# Fitting a minibinder to a bacterial monooxygenase

An arginine projects from a helix of the target, a bacterial antibiotic biosynthesis monooxygenase. Arginine is a versatile residue, with a hydrocarbon stem for packing and a charged tip for hydrogen bonds and salt bridges. Facing it here was a helical minibinder of 75 residues.

Target sequence: MSADTNDTGGNKSFIVIVTPRARPDKVDSARHALEAIAEPTRANPDCYEFRIFQDKNDLQSFTLIERWVSLDAVLVHGRRDYMAEYMALKDDIFETPPRGKFFHELSTARSDD

Starting binder: DKLLKLARKMLESVLTRYRASGGNEDIDELIYEYFEKYFGKIKADNKIVDKLLKEVVKEARKAAKEFKKKKKKKK

Computed backbone of the complex, before any changes:
């Protein structure tokens, strides 16, 4: 009787985590490419969170934590003009194009205080 | 018409790979991967493509659910 585990209300945030790895000689290019898309992405009203991290001890390693209203919003975001240059350069800049990993956020919220 | 055919090709590719994995890959991650392949360069203000993508997501999730349901019944 419980076949609808993926259909939990439609308002649920859609979490994407991506861990791209820059080629050794492209670390500065990767940082700039990721930084260039940050503000336009955050300006997208369907984007709830878009954070970019670089590993302190491995400068080739980046992590993006993204929160979107839906998978549809993520797909539409990828077609925006501000993503065009990034999409054209990413295979040259990153060693492997990492696939996004998708998560449900567990109900472990803490007080905002 | 051409965008509809492209959307159907994307859906077909996603489901082919999903089924080949025995339902062990995540359908949403496959949709994401193939979307970038098929639609990554299409301009942002094309509302027809946006509508088609919403339908692809809906249809892919439905088909994945049905595949897993049929797989359970074979036990």
């Amino acid at each position: 009787m419980s076949a609808d585990t993926n259909d939990t209300g439609g308002n649920k945030s859609f979490i994407v985590i991506v861990t791209p790895r820059a080629r050794p000689d492209k670390v500065d290019s990767a940082r700039h490419a990721l930084e260039a898309i940050a503000e336009p992405t955050r300006a997208n009203p369907d984007c709830y969170e878009f954070r970019i991290f670089q590993d302190k001890n491995d400068l080739q390693s980046f992590t993006l934590i993204e929160r979107w209203v839906s998978l549809d919003a993520v797909l539409v975001h990828g077609r925006r003009d501000y993503m065009a240059e990034y999409m054209a350069l990413k295979d040259d800049i990153f060693e492997t194009p990492p696939r996004g990993k998708f998560f449900h956020e567990l109900s472990t919220a803490r007080s905002d205080d | 018409d051409k965008l509809l055919k492209l959307a159907r090709k994307m859906l077909e590719s996603v489901l082919t790979r999903y089924r080949a994995s025995g339902g062990n890959e995540d359908i949403d991650e496959l949709i994401y991967e193939y979307f970038e392949k098929y639609f990554g360069k299409i301009k942002a203000d094309n509302k027809i493509v946006d509508k088609l993508l919403k339908e692809v997501v809906k249809e892919a999730r439905k088909a994945a659910k049905e595949f897993k349901k049929k797989k359970k019944k074979k036990k």

The arginine was target R79, and the binder met it with F35 on helix 2 and V49 on helix 3. Binder helix 2 also covered target F14, L71, L75 and F102 and formed salt bridges to target K90 and R99. Helix 3 lay against target L71, D72 and V76.

Every structure and every verdict on binding came from a prediction, not a measurement.

## The binder's loops and helix 3

The first mutant, D26S+K43L+R61A, gave predicted binding about equivalent to the starting design's. Binder loop residue 26 lost a glancing contact with target F102, and residue 61 on helix 3 stopped brushing target F14 and L71. Leucine at loop position 43 grazed target R79 as lysine had. Binder E29 also lost its hydrogen bond to the backbone of target F102. These contacts appeared to matter little, and the starting design stayed.

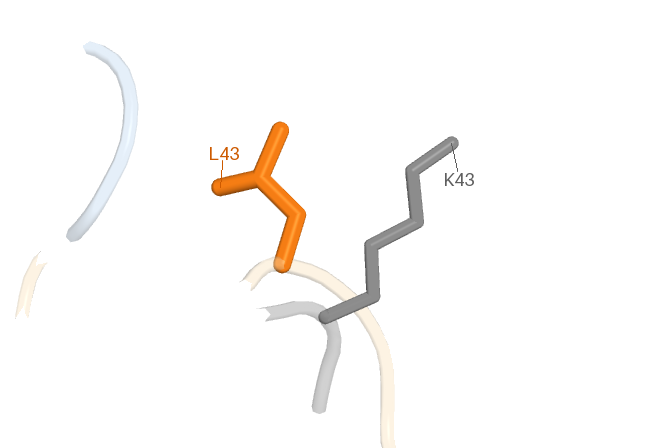
K43L, with the old binder laid onto the new pose, the old side chain gray and the new one orange; target residues, blue in close-ups, are too distant to be drawn here. Here and below, any dashes link polar atoms that lie close in one sampled model; the discussion ignores those that don't recur across predictions.

Carrying K43R+D50N, the binder was predicted to be about as strong as the start, which was again retained. The new loop arginine made a backbone hydrogen bond to target R79, and N50 on helix 3 exchanged packing on target V76 for a hydrogen bond to R79. Binder A44 and L53 gained packing, but Y32 left target V74 and E33 lost its salt bridge to target R99. Gains and losses may have cancelled.

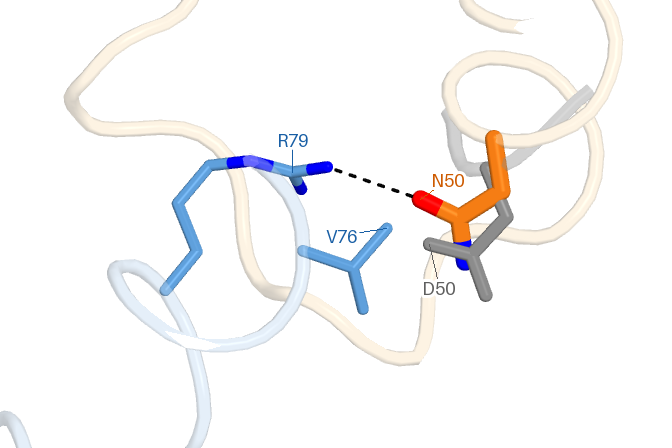
D50N with target V76 and R79.

F39Y+N46A, on helices 2 and 3, left modelled binding much as it was. Both old residues had only brushed target R79, whereas Y39 packed against it and A46 made a backbone hydrogen bond to it. Closer contact with the arginine brought no evident advantage here, and neither substitution was kept.

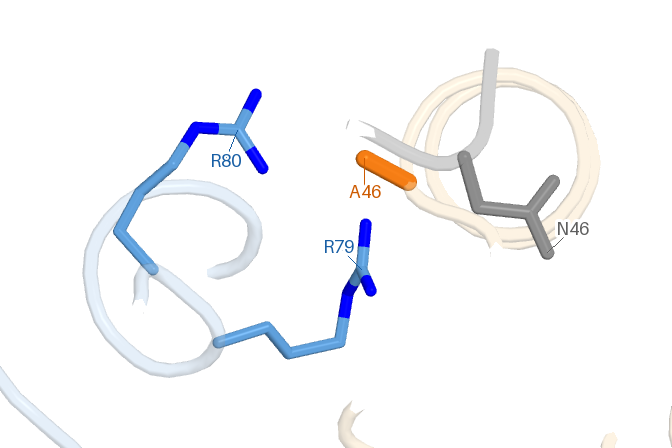
N46A with target R79 and R80.

For the L53I+R61A mutant, the interface was predicted to bind better. On helix 3, L53 had skimmed target D72, L75 and R79, while I53 packed against all of them and V76. Isoleucine branches nearer the backbone, which may have suited this surface. Residue 61 again lost its faint contacts. Binder V57 gained packing on target D72, and binder D45 paired with target R80, though close to the like charge of target D81. Neither substitution was tested alone, and together they formed the best design so far.

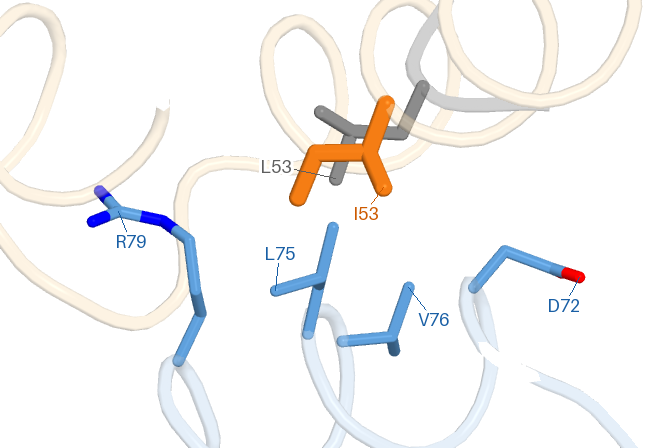
L53I with target D72, L75, V76 and R79.

## The aromatic and acidic residues of helix 2

E29D+F35Y, compared with the best design so far, produced tighter predicted binding, and both were carried forward. Y35 kept its ring on target L75 and hydrogen-bonded to target R79, as a phenylalanine side chain cannot. The shorter D29 lost the backbone hydrogen bond to target F102 and barely reached that residue. Binder E36 lost its salt bridge to target K90 and I53 left target V76, but an unfavorable approach of binder R17 to target R99 also disappeared. The gain could not be assigned to one change.

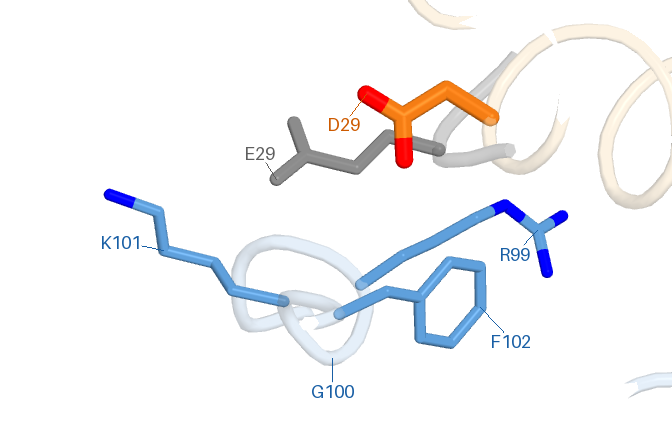
E29D with target R99, G100, K101 and F102.

With E36D+D50E+K65V, the binder was expected to be weaker, and the mutant was dropped. Residue 36 had no lasting target contact before or after. On helix 3, E50 preserved the packing on target V76 and the salt bridge to target R80, and V65 lost only a slight touch on target N6. The contacts did not explain the decline.

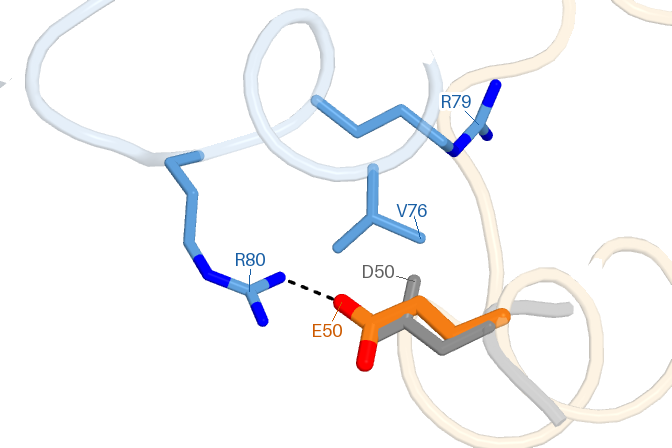
D50E with target V76, R79 and R80.

Y32F+I42A, in helix 2 and the following loop, weakened computed binding and was set aside. Y32 had spanned target L75, R99 and F102, but F32 kept only L75. A42 lost the backbone hydrogen bond that I42 had made to target R79, suggesting that a side chain can help position its own backbone. Either loss could have been responsible.

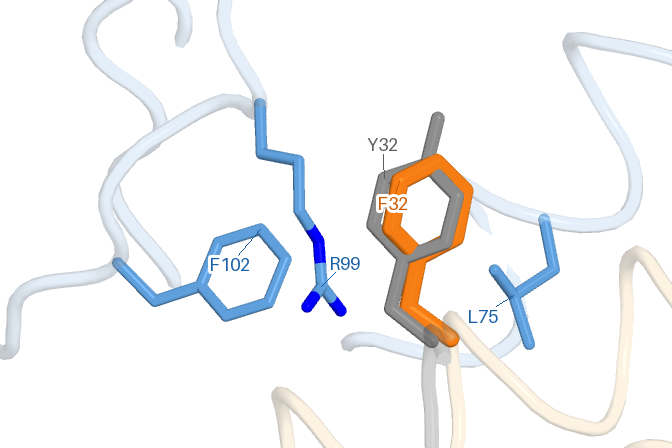
Y32F with target L75, R99 and F102.

## Along the target helix

For M10W+N46E+K54R, the modelled interface bound better, making this the best design so far. From helix 1, the large W10 reached target L75, where methionine had made no stable contact. On helix 3, N46 had merely grazed target R80, while E46 formed salt bridges with both R79 and R80. R54 added a salt bridge to its packing on target D72. A backbone hydrogen bond to target R79 shifted from binder F39 to G40, and I53 regained target V76. Each new side chain complemented its neighbors, so any could have contributed.

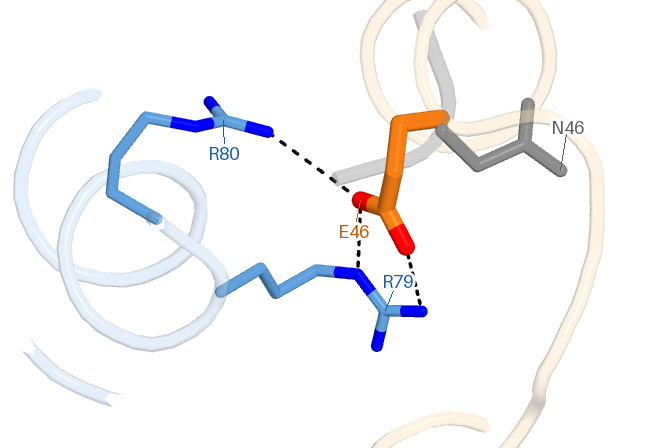
N46E with target R79 and R80.

Y35F+G40S yielded predicted binding comparable to that of the best design so far and was not adopted. F35 stayed on target L75 and replaced the hydrogen bond to target R79 with packing. In the loop, S40 preserved glycine's backbone hydrogen bond to R79. The hydroxyl at position 35 therefore seemed dispensable in this setting.

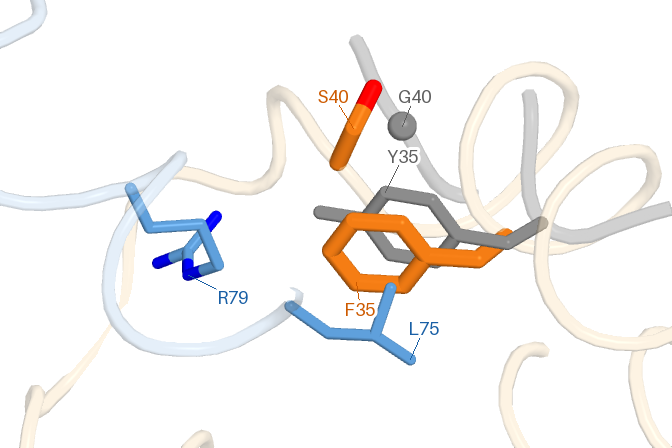
Y35F and G40S with target L75 and R79.

Carrying I31F+R54K, the binder was predicted to be far weaker, and both substitutions were discarded. K54 still lay against target D72 but lost the salt bridge, perhaps because lysine has less reach than arginine. F31 on helix 2 still packed on target L71, although its bulkier ring may have fitted poorly. The two effects could not be separated.

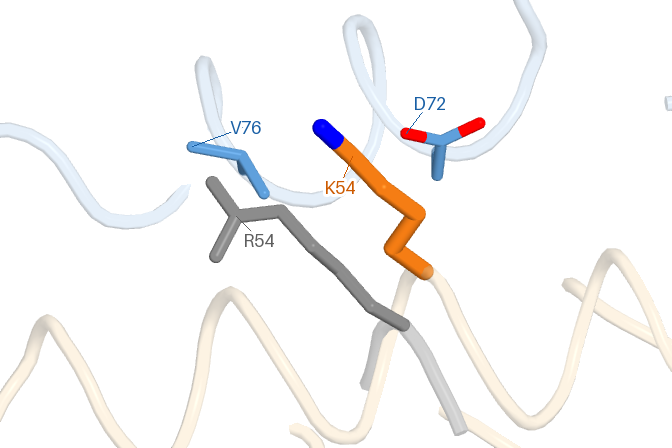
R54K with target D72 and V76.

## Between the target's helix and strands

Y32H+Y35W, two ring exchanges on helix 2, reduced predicted binding and was not kept. The smaller H32 held target L75 and F102 but lost R99. The larger W35 packed on target L75 and R79 without tyrosine's hydrogen bond, while binder F39 regained a backbone bond to R79. Since F35 had also lacked tyrosine's bond at no evident cost, tryptophan's bulk or histidine's shorter reach seemed likelier causes.

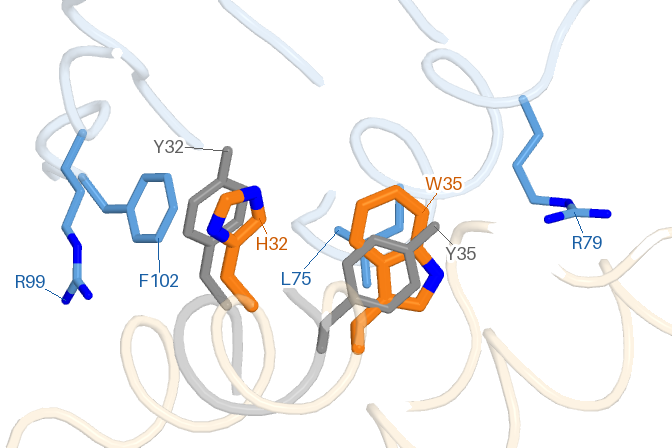
Y32H and Y35W with target L75, R79, R99 and F102.

For the E25L+E33D+V49I mutant, the computed interface bound better, and all three substitutions went forward. On helix 2, E33 had lacked a steady partner, whereas D33 formed a salt bridge with target R99. The shorter acid may have placed its charge more suitably. I49 on helix 3 rested on target R79 as valine had, and loop residue 25 made no lasting contact in either form. The salt bridge was the visible difference, but its effect was not isolated.

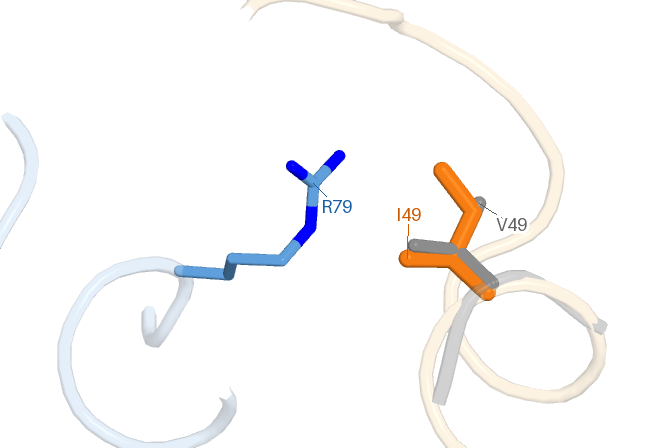
V49I with target R79.

G40R+I42M+I53M, set against the best design so far, produced looser predicted binding and was rejected. Both loop positions kept their backbone hydrogen bonds to target R79. M53 held target L75 and V76 but traded D72 for R79, and binder Y35 lost its hydrogen bond to that arginine. The longer, more flexible methionine may have disturbed the local fit.

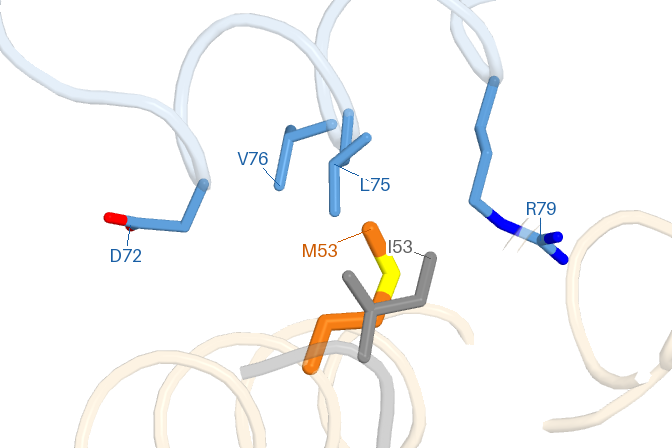
I53M with target D72, L75, V76 and R79.

With Y32E+K37D on helix 2, the binder was expected to be weaker, so neither was retained. E32 formed a salt bridge to target R99 and stayed on F102, but gave up L75. Residue 37 had no steady contact either way, and binder F39 gained a backbone hydrogen bond to target R79. The new charge pair may have been a poor replacement for a ring lying across nonpolar surface.

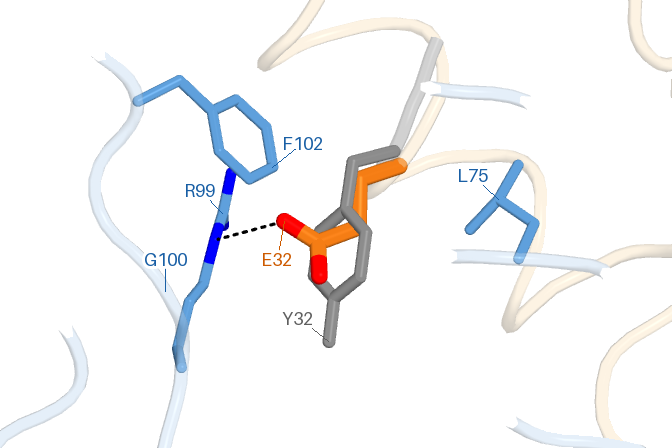
Y32E with target L75, R99, G100 and F102.

## Around target F14, L71 and F102

D28L+F39E+K43W, in helix 2 and the following loop, greatly weakened predicted binding and was discarded. D28 had nestled against target F14, L71 and F102, while F39 and K43 had only skimmed target R79. Leucine might seem a natural match for that nonpolar patch, but the mutant could not be placed reliably on the target, leaving no new contacts to interpret.

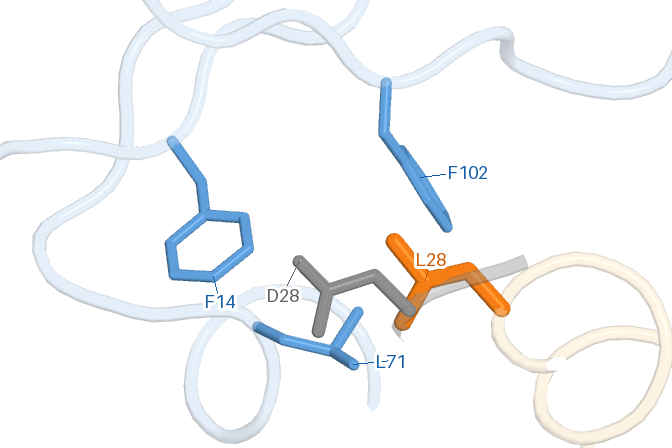
D28L with target F14, L71 and F102.

For Y32F+I49V+D50Y, the interface was modelled to bind worse, and the best design so far stood. This time F32 retained target L75, R99 and F102, and V49 still met target R79. Y50 packed on target V76, R79 and R80, but the salt bridges from binder positions 50 and 46 to R80 were both gone. Lost charge pairing was a plausible cause, though the other substitutions may have contributed.

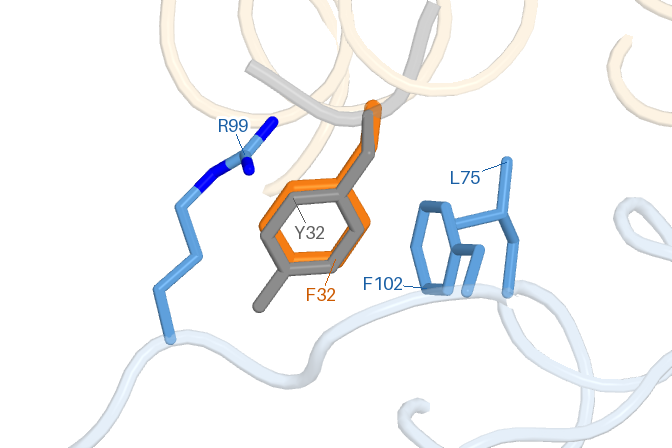
Y32F with target L75, R99 and F102.

D28N+Y35R produced far looser predicted binding than the best design so far and was dropped. No dependable arrangement of the complex emerged. On helix 2, N28 removed the charge from the residue that had met target F14, L71 and F102. R35 put a positive charge where tyrosine had covered target L75 and bonded to target R79. Repulsion between the arginines was possible, but unconfirmed.

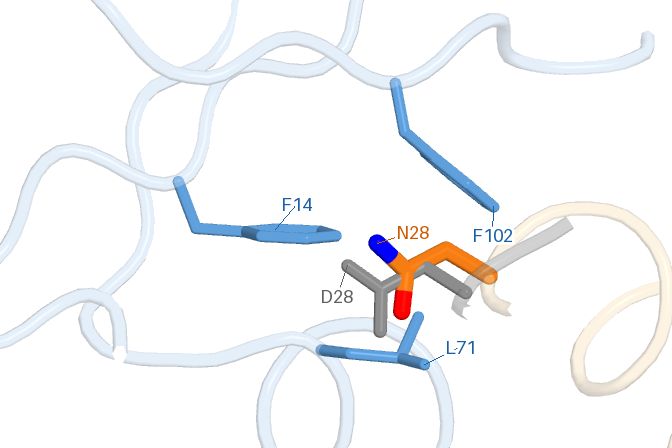
D28N with target F14, L71 and F102.

## The whole interface

The best design overall was the one completed by E25L+E33D+V49I. It carried M10W+E25L+E29D+E33D+F35Y+N46E+V49I+L53I+K54R+R61A and was predicted to bind far better than the start, with a confidently modelled interface.

Final binder: DKLLKLARKWLESVLTRYRASGGNLDIDDLIYDYYEKYFGKIKADEKIIDKLIREVVKEAAKAAKEFKKKKKKKK

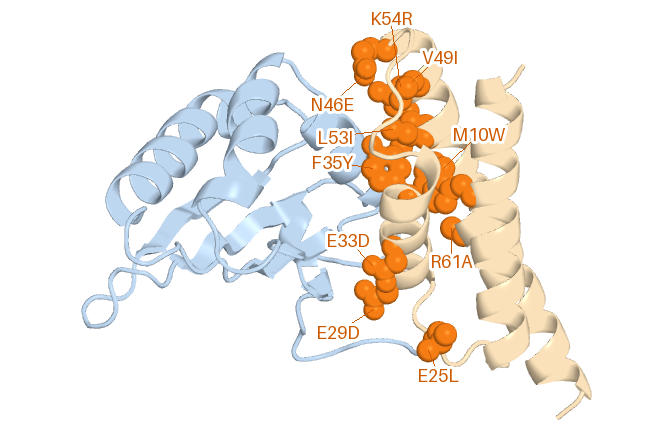
The final complex, with the target pale blue, the binder pale orange and the side chains that differ from the start as orange spheres.

The predictions favored a nonpolar center around target L75, made of binder W10, Y32, Y35 and I53, with I31 on target L71 and I49 on target R79. Position 32 did best as tyrosine, spanning target L75, R99 and F102, while position 35 accepted tyrosine or phenylalanine.

Around that center, they favored complementary charges: binder E46 and D50 facing the target's R79 and R80 pair, D29 and D33 facing target R99, and R54 beside target D72, although that last pair showed only packing in the final model. Binder loop positions 40 and 42 held target R79 through backbone hydrogen bonds, and binder D28 sat against target F14, L71 and F102.

Because substitutions came in groups, the warnings remained inferences. The largest predicted losses accompanied replacing binder D28 or combining a ring at 31 with lysine at 54. The predictions also argued against replacing Y32, placing tryptophan or arginine at 35 or methionine at 53, and trading the salt bridges to target R80 for packing alone.